Minibinder edits against a CdiI immunity protein domain

The target was a CdiI immunity protein domain-containing protein from unclassified Pseudactinotalea.

Target sequence: MDTAAAGDAAGQTEPPESGEGPLRAGLADLGWECEDQSFDAELLSDAFFCSMDEEFFLGAGNFLEAGAMQDYLDEVVIALHCESFPEDEVIHWGIKDSWLFDGHDGTVPVIAESLDQLGVEQFSTPC

Starting binder: QSARERFREYFRRLLEAAERMLERNPRAVKFSLPKLKYLSKYGFSDELKEEFEKVKRRFEEIMNQ

Co-folded model of the target and the binder:
């Protein structure tokens, strides 16, 4: 019996490259047009931005450290947005593993539904 | 019309907020600059792109102090 498994080519568990492929592909399947976004490689390993109908937007970034994700959440997703729209906004975001998702308008149902279909855990807070 | 006008107003409000926060919360502005730069690429008016560059310059001045 020839088991010439030399070189460990047994269809091993090489993970897909982290971050970009499945989530971005899943958003594309849902109708989003996504593109790579430049990012600070000291903080992120990957980032992309998606739009739908030039009206809805969704940003995603894969953080290298949980602390950096928390800083972005506190300062950009919450603080900047709440300063910009103090009157009436509930802020939404999504987290899956080390990915943080940030939508243009956190009340937009198509954003929430898209993230739910991708298994992204969703959170909200009033300003 | 126009989703573009609504998105332009969204971006304007973010820029105005960032400017208000420059001295009070420069850390929030620091973390916001990549998002603001990327939004500036969406074909808004040259006015808003210039406003972004103004916020960025003021941030850099503050950080050099």
């Amino acid at each position: 019996m020839d088991t010439a498994a030399a070189g460990d080519a047994a269809g091993q568990t090489e993970p897909p490259e982290s971050g970009e492929g499945p989530l971005r592909a899943g958003l594309a399947d849902l109708g989003w047009e996504c593109e790579d976004q430049s990012f600070d490689a000291e903080l992120l390993s990957d980032a992309f931005f998606c739009s739908m109908d030039e009206e809805f937007f969704l940003g995603a970034g894969n953080f290298l450290e949980a602390g950096a994700m928390q800083d972005y959440l506190d300062e950009v997703v919450i603080a900047l947005h709440c300063e910009s729209f103090p009157e009436d906004e509930v802020i939404h975001w999504g987290i899956k593993d080390s990915w943080l998702f940030d939508g243009h308008d956190g009340t937009v149902p198509v954003i929430a539904e898209s993230l739910d279909q991708l298994g992204v855990e969703q959170f909200s807070t009033p300003c | 019309q126009s989703a573009r006008e609504r998105f332009r107003e969204y971006f304007r409000r973010l820029l105005e907020a960032a400017e208000r926060m420059l001295e009070r919360n420069p850390r929030a502005v620091k973390f916001s600059l990549p998002k603001l730069k990327y939004l500036s690429k969406y074909g808004f008016s040259d006015e808003l792109k210039e406003e972004f560059e103004k916020v960025k310059r003021r941030f850099e001045e503050i950080m050099n102090q």

Every structure and binding effect described here was computed, not measured.

1. The L14H/Y42V mutant scored far below the parent, the starting binder, and was dropped. On binder helix 1, H14 kept leucine's contact with target L80 and added S84 and F85, but may have been too polar there. On helix 2, V42 lost tyrosine's hydrogen bond to target E35 and its packing against F49.

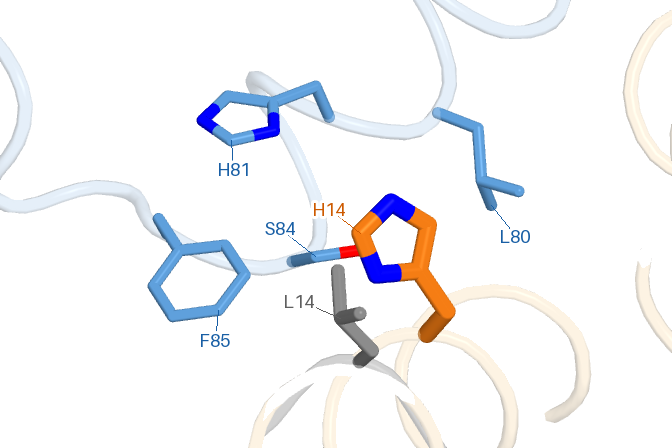
L14H beside target L80, H81, S84 and F85, with the old side chain gray, the new one orange and target residues blue. Throughout, dashed lines are the polar contacts of just the one model drawn; the text follows the consensus of the predictions, so the two can differ.

2. Predicted affinity decreased sharply with Y10R/R13N/A18S/R27K. In the parent, Y10 and R13 on helix 1 lay against target F85, and R13 also bonded to target S84 and E87. A18 grazed target L80, and R27 on helix 2 paired with target D71. The mutant could not be placed reliably, and no single edit could be blamed.

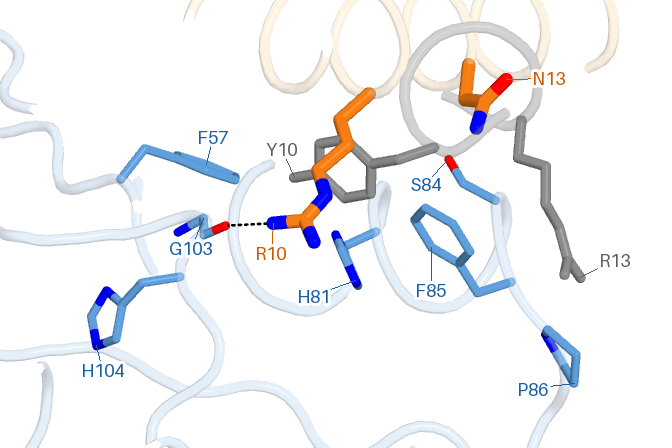
R13N and Y10R near target H81, S84, F85 and H104.

3. L14M was predicted to bind far worse than the parent. Both side chains reached from helix 1 to target L80, so the contacts did not explain the loss. Branched leucine may have fitted better than the longer, more flexible methionine.

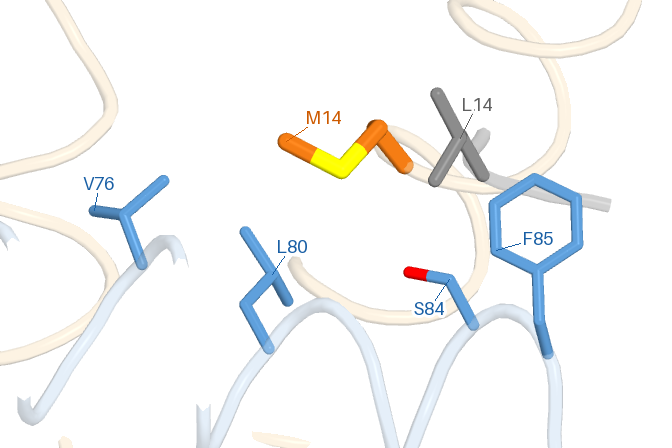
L14M with target V76, L80, S84 and F85.

4. Y10L was far inferior to the parent by the score. The helix 1 tyrosine had rested against the rings of target F85 and H104, whereas the mutant's binding mode was uncertain. Leucine lacks both ring and hydroxyl, suggesting that hydrophobicity alone was insufficient here.

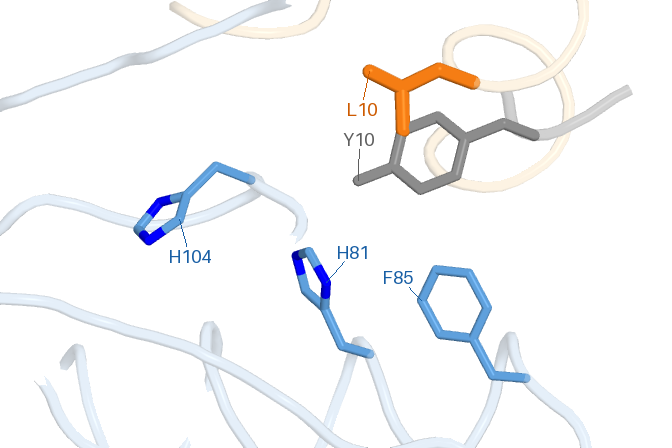
Y10L with target H81, F85 and H104.

5. F31Y/P34R, both on helix 2, scored far below the parent. F31 had packed against target D71 and E75, while P34 only brushed target Q37. An added hydroxyl or a long, charged arginine might have been hard to accommodate, but no dependable complex emerged to show this.

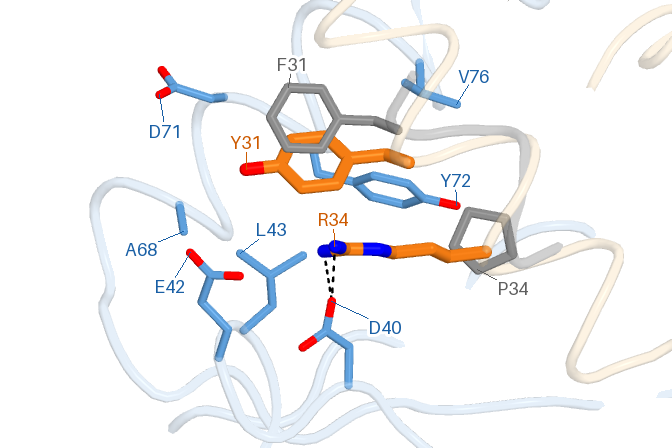
F31Y and P34R near target D40, L43, D71 and Y72.

6. With A28G/Y38F, predicted affinity decreased greatly. On helix 2, G28 gave up alanine's packing against target E75 and only skimmed V76. F38 kept target Q37 and F49 and added E35, while binder L39 reached target F49. Losing a methyl, a hydroxyl or some helix stability may have outweighed these gains.

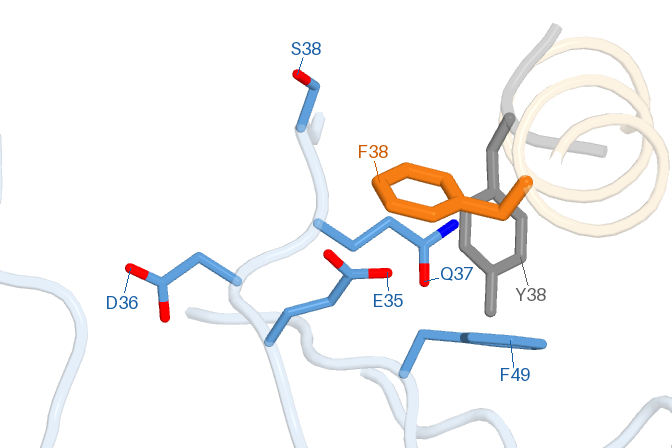
Y38F beside target E35, Q37 and F49.

7. The R27Q/P34T mutant was predicted to bind much worse than the parent. Neutral glutamine could not reproduce the salt bridge from R27 to target D71, and threonine replaced a rigid helix 2 proline near target Q37. Either might have mattered, as the new contacts were unresolved.

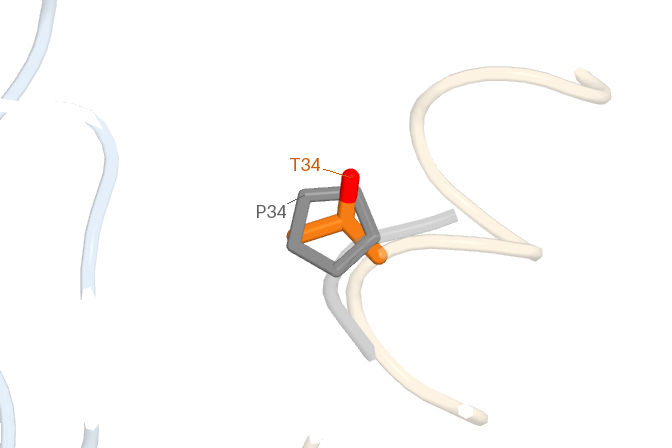
P34T laid onto the parent's pose, with no target residue close enough to draw.

8. R24E/K35R was far inferior by the score, leaving the starting binder as the parent. R24 on helix 1 had formed a salt bridge with target E83, and K35 on helix 2 another with target D102. Repulsion between binder E24 and target E83 was plausible, though the mutant had no trustworthy placement.

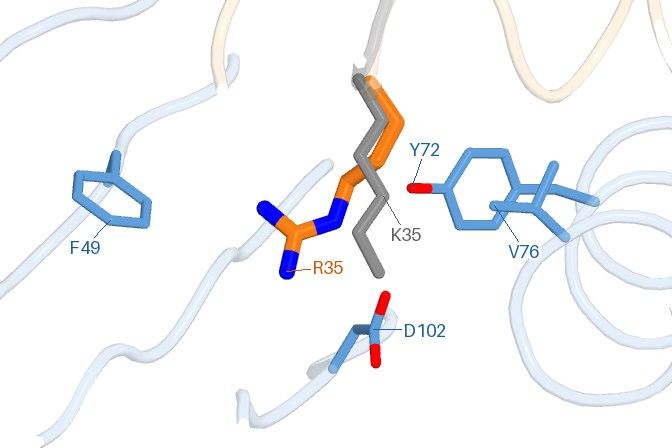
K35R laid onto the parent's pose, with target F49, Y72, V76 and D102.

9. F7L was predicted to bind better and became the parent. On helix 1, phenylalanine had rested against target F57, whereas leucine met target E54, E55, F56 and H104. Binder A3, P34 and K35 gained packing against target F56, F49 and F57, respectively, although M21 lost target A79. The smaller side chain may have let both helices settle differently.

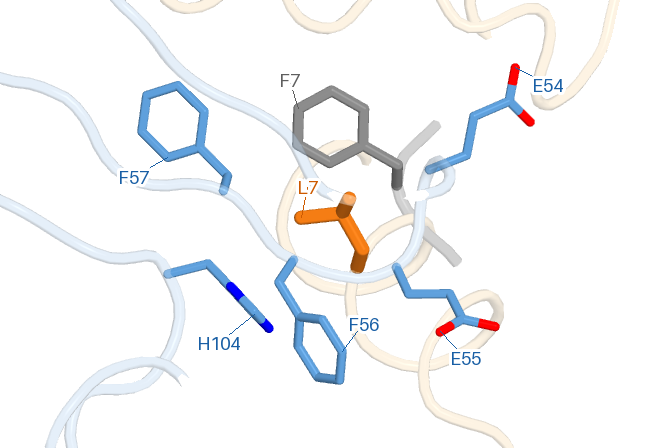
F7L with target E54, E55, F56, F57 and H104.

10. Predicted affinity increased with A3G/K35M, and both edits were carried forward. On helix 1, G3 traded packing against target E55 and F56 for a backbone hydrogen bond to E55. Binder R4 and R6 gained bonds to target E54 and E55, respectively, while L7 lost some packing. On helix 2, M35 made only glancing contacts, giving up lysine's salt bridge to target D102 and packing against F49 and F57. The new polar bonds may have repaid these losses, but neither edit was tested alone.

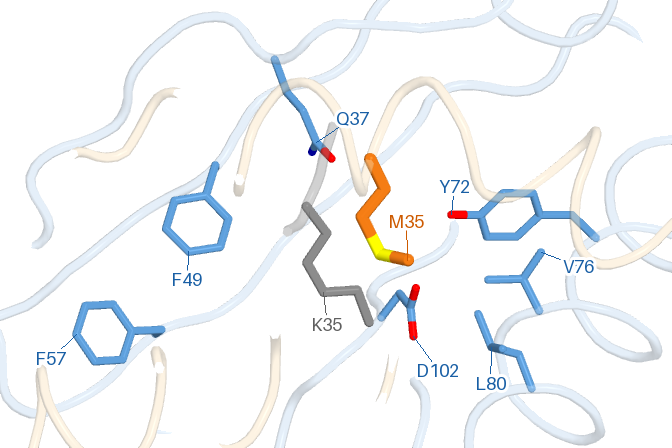
K35M among target Q37, F49, F57, Y72, V76, L80 and D102.

11. N25D/Y42F scored far below the new parent. N25, in the binder's connecting loop, had hydrogen-bonded to target E75, and Y42 on helix 2 had lain against target F49. The edits introduced a negative charge near an acidic surface and removed a hydroxyl, but the complex was too uncertain to reveal the cause.

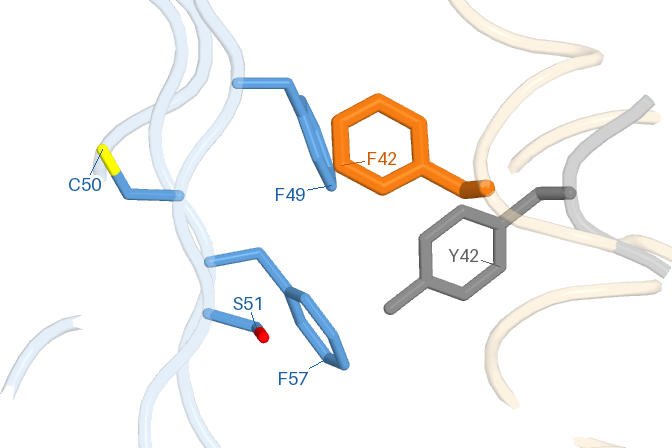
Y42F laid onto the parent's pose, with target F49, C50, S51 and F57.

12. Y38F alone was predicted to bind far worse than the parent. The helix 2 tyrosine had packed against target Q37 and F49 and hydrogen-bonded to E35. Without its hydroxyl the binder found no well-defined position, suggesting that this bond mattered in this parent.

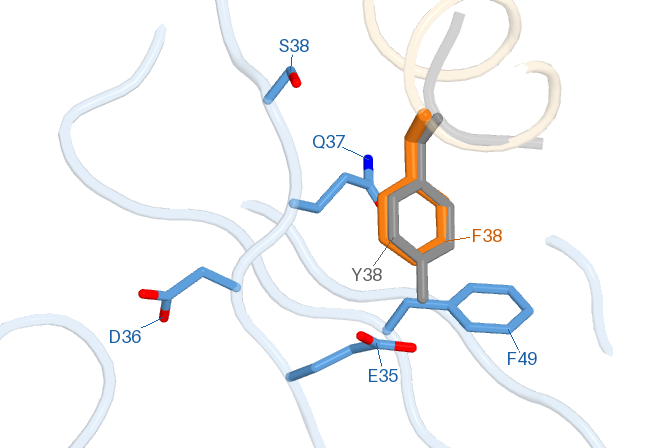
Y38F with target E35, Q37 and F49.

13. A17G/N25D/S32A/Y38F was superior by the score and became the parent. On helix 1, G17 touched target E83 and S84 more lightly than alanine had. In the loop, D25 replaced a hydrogen bond to target E75 with a close approach of like charges. On helix 2, A32 kept serine's contact with target V76, and F38 packed against target E35, Q37 and F49 without the hydrogen bond. Alanine may have suited the nonpolar valine, but the contacts did not explain the gain. The effect of Y38F apparently depended on the accompanying edits.

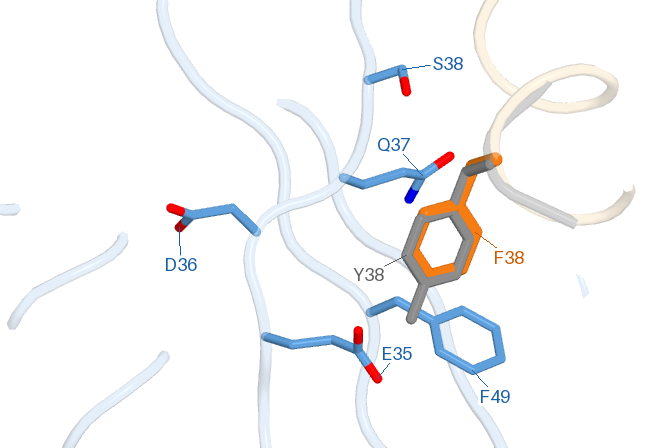
Y38F near target E35, D36, Q37, S38 and F49.

14. Predicted affinity decreased with G3D/R13Y, both on helix 1. D3 lost glycine's backbone bond to target E55, perhaps through charge repulsion. Y13 still lay against target F85 and made hydrogen bonds to F85, E87 and D88, but lost the E87 salt bridge and the bond to S84. The binder also sat differently, complicating any local explanation.

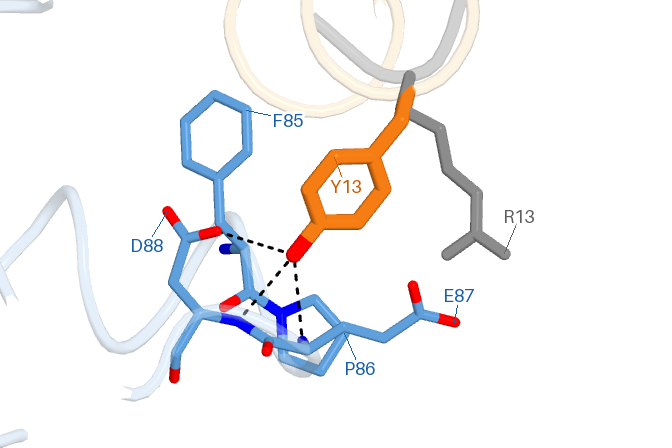
R13Y with target F85, P86, E87 and D88, the parent laid onto the mutant's pose.

15. S2T/Y10R/G17A/F31Q scored far below the parent. S2, near the N-terminus, and G17 had made only faint contacts. Y10, however, had engaged target H81 and F85, and F31 had nestled among target L43, D71, Y72 and E75. Removing an aromatic ring from each helix was a likely cause, although the mutant's placement was unreliable.

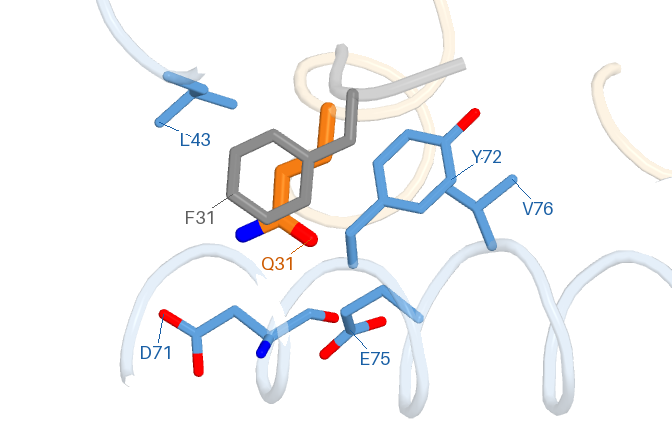
F31Q laid onto the parent's pose, with target L43, D71, Y72, E75 and V76.

16. L14T/F38A was predicted to bind worse than the parent. T14 kept target L80 but lost H81, and A38 kept target Q37 but lost E35 and F49. Binder P34 also parted from target S38 and D40. Shortening a side chain on each helix probably left the interface less well filled.

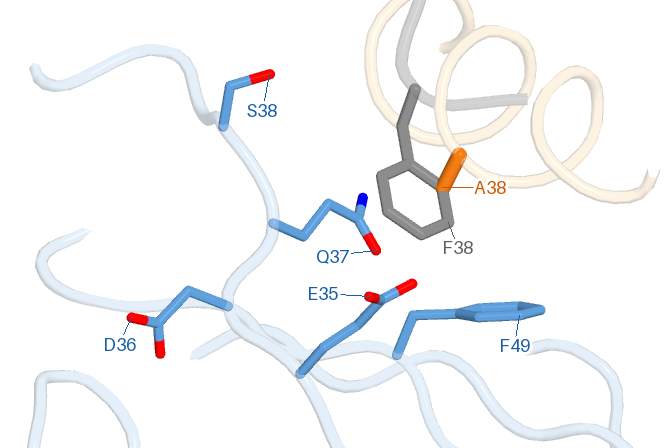
F38A beside target E35, Q37 and F49.

17. D25P was far inferior to the parent by the score and was not kept. Proline removed the like charge near target E75 but made no lasting contact itself. Binder K30 lost its salt bridge to target D40, and P34 its packing against target S38, suggesting that a stiffer loop had disturbed helix 2.

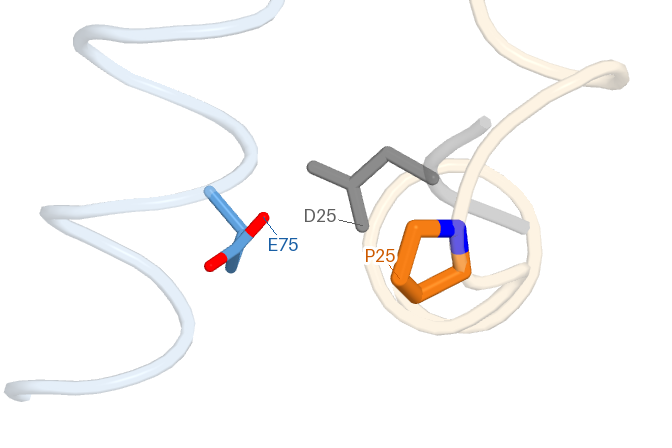
D25P with target E75.

The best design was mutant 13, which carried A3G/F7L/A17G/N25D/S32A/K35M/Y38F. It was predicted to bind far better than the starting binder, with a confidently modelled interface.

Final binder: QSGRERLREYFRRLLEGAERMLERDPRAVKFALPMLKFLSKYGFSDELKEEFEKVKRRFEEIMNQ

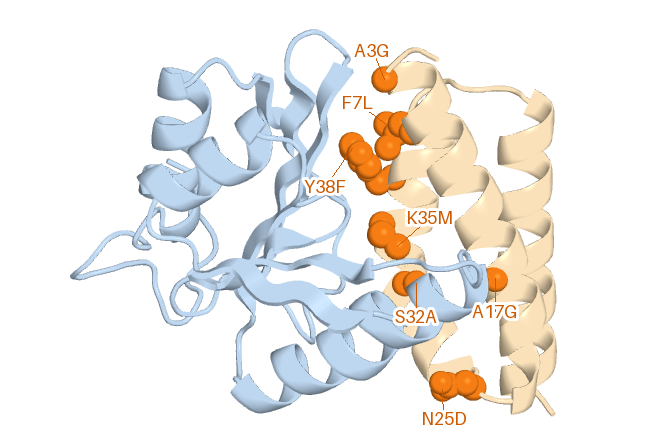
The whole final complex, with the target pale blue, the binder pale orange and side chains that differ from the start as orange spheres.

Against this acidic target, the predictions favored nonpolar packing flanked by positive charges. On binder helix 1, they preferred leucine at 7 against target F49 and F57, tyrosine at 10 against target H81 and F85, and leucine at 14 against target L80, each supported by a single edit. On helix 2, combined edits suggested keeping aromatic rings at 31, against target L43 and Y72, and at 38 and 42, against target F49. Binder R6, R13, R20, R24, R27 and K30 supplied salt bridges to target carboxylates. Small residues at 3, 17 and 32, methionine at 35 and aspartate at 25 were favored only in combinations. The predictions argued against replacing Y10 or L14, putting proline at 25 or removing the Y38 hydroxyl alone and, less directly, against giving up the arginines at 13, 24 and 27.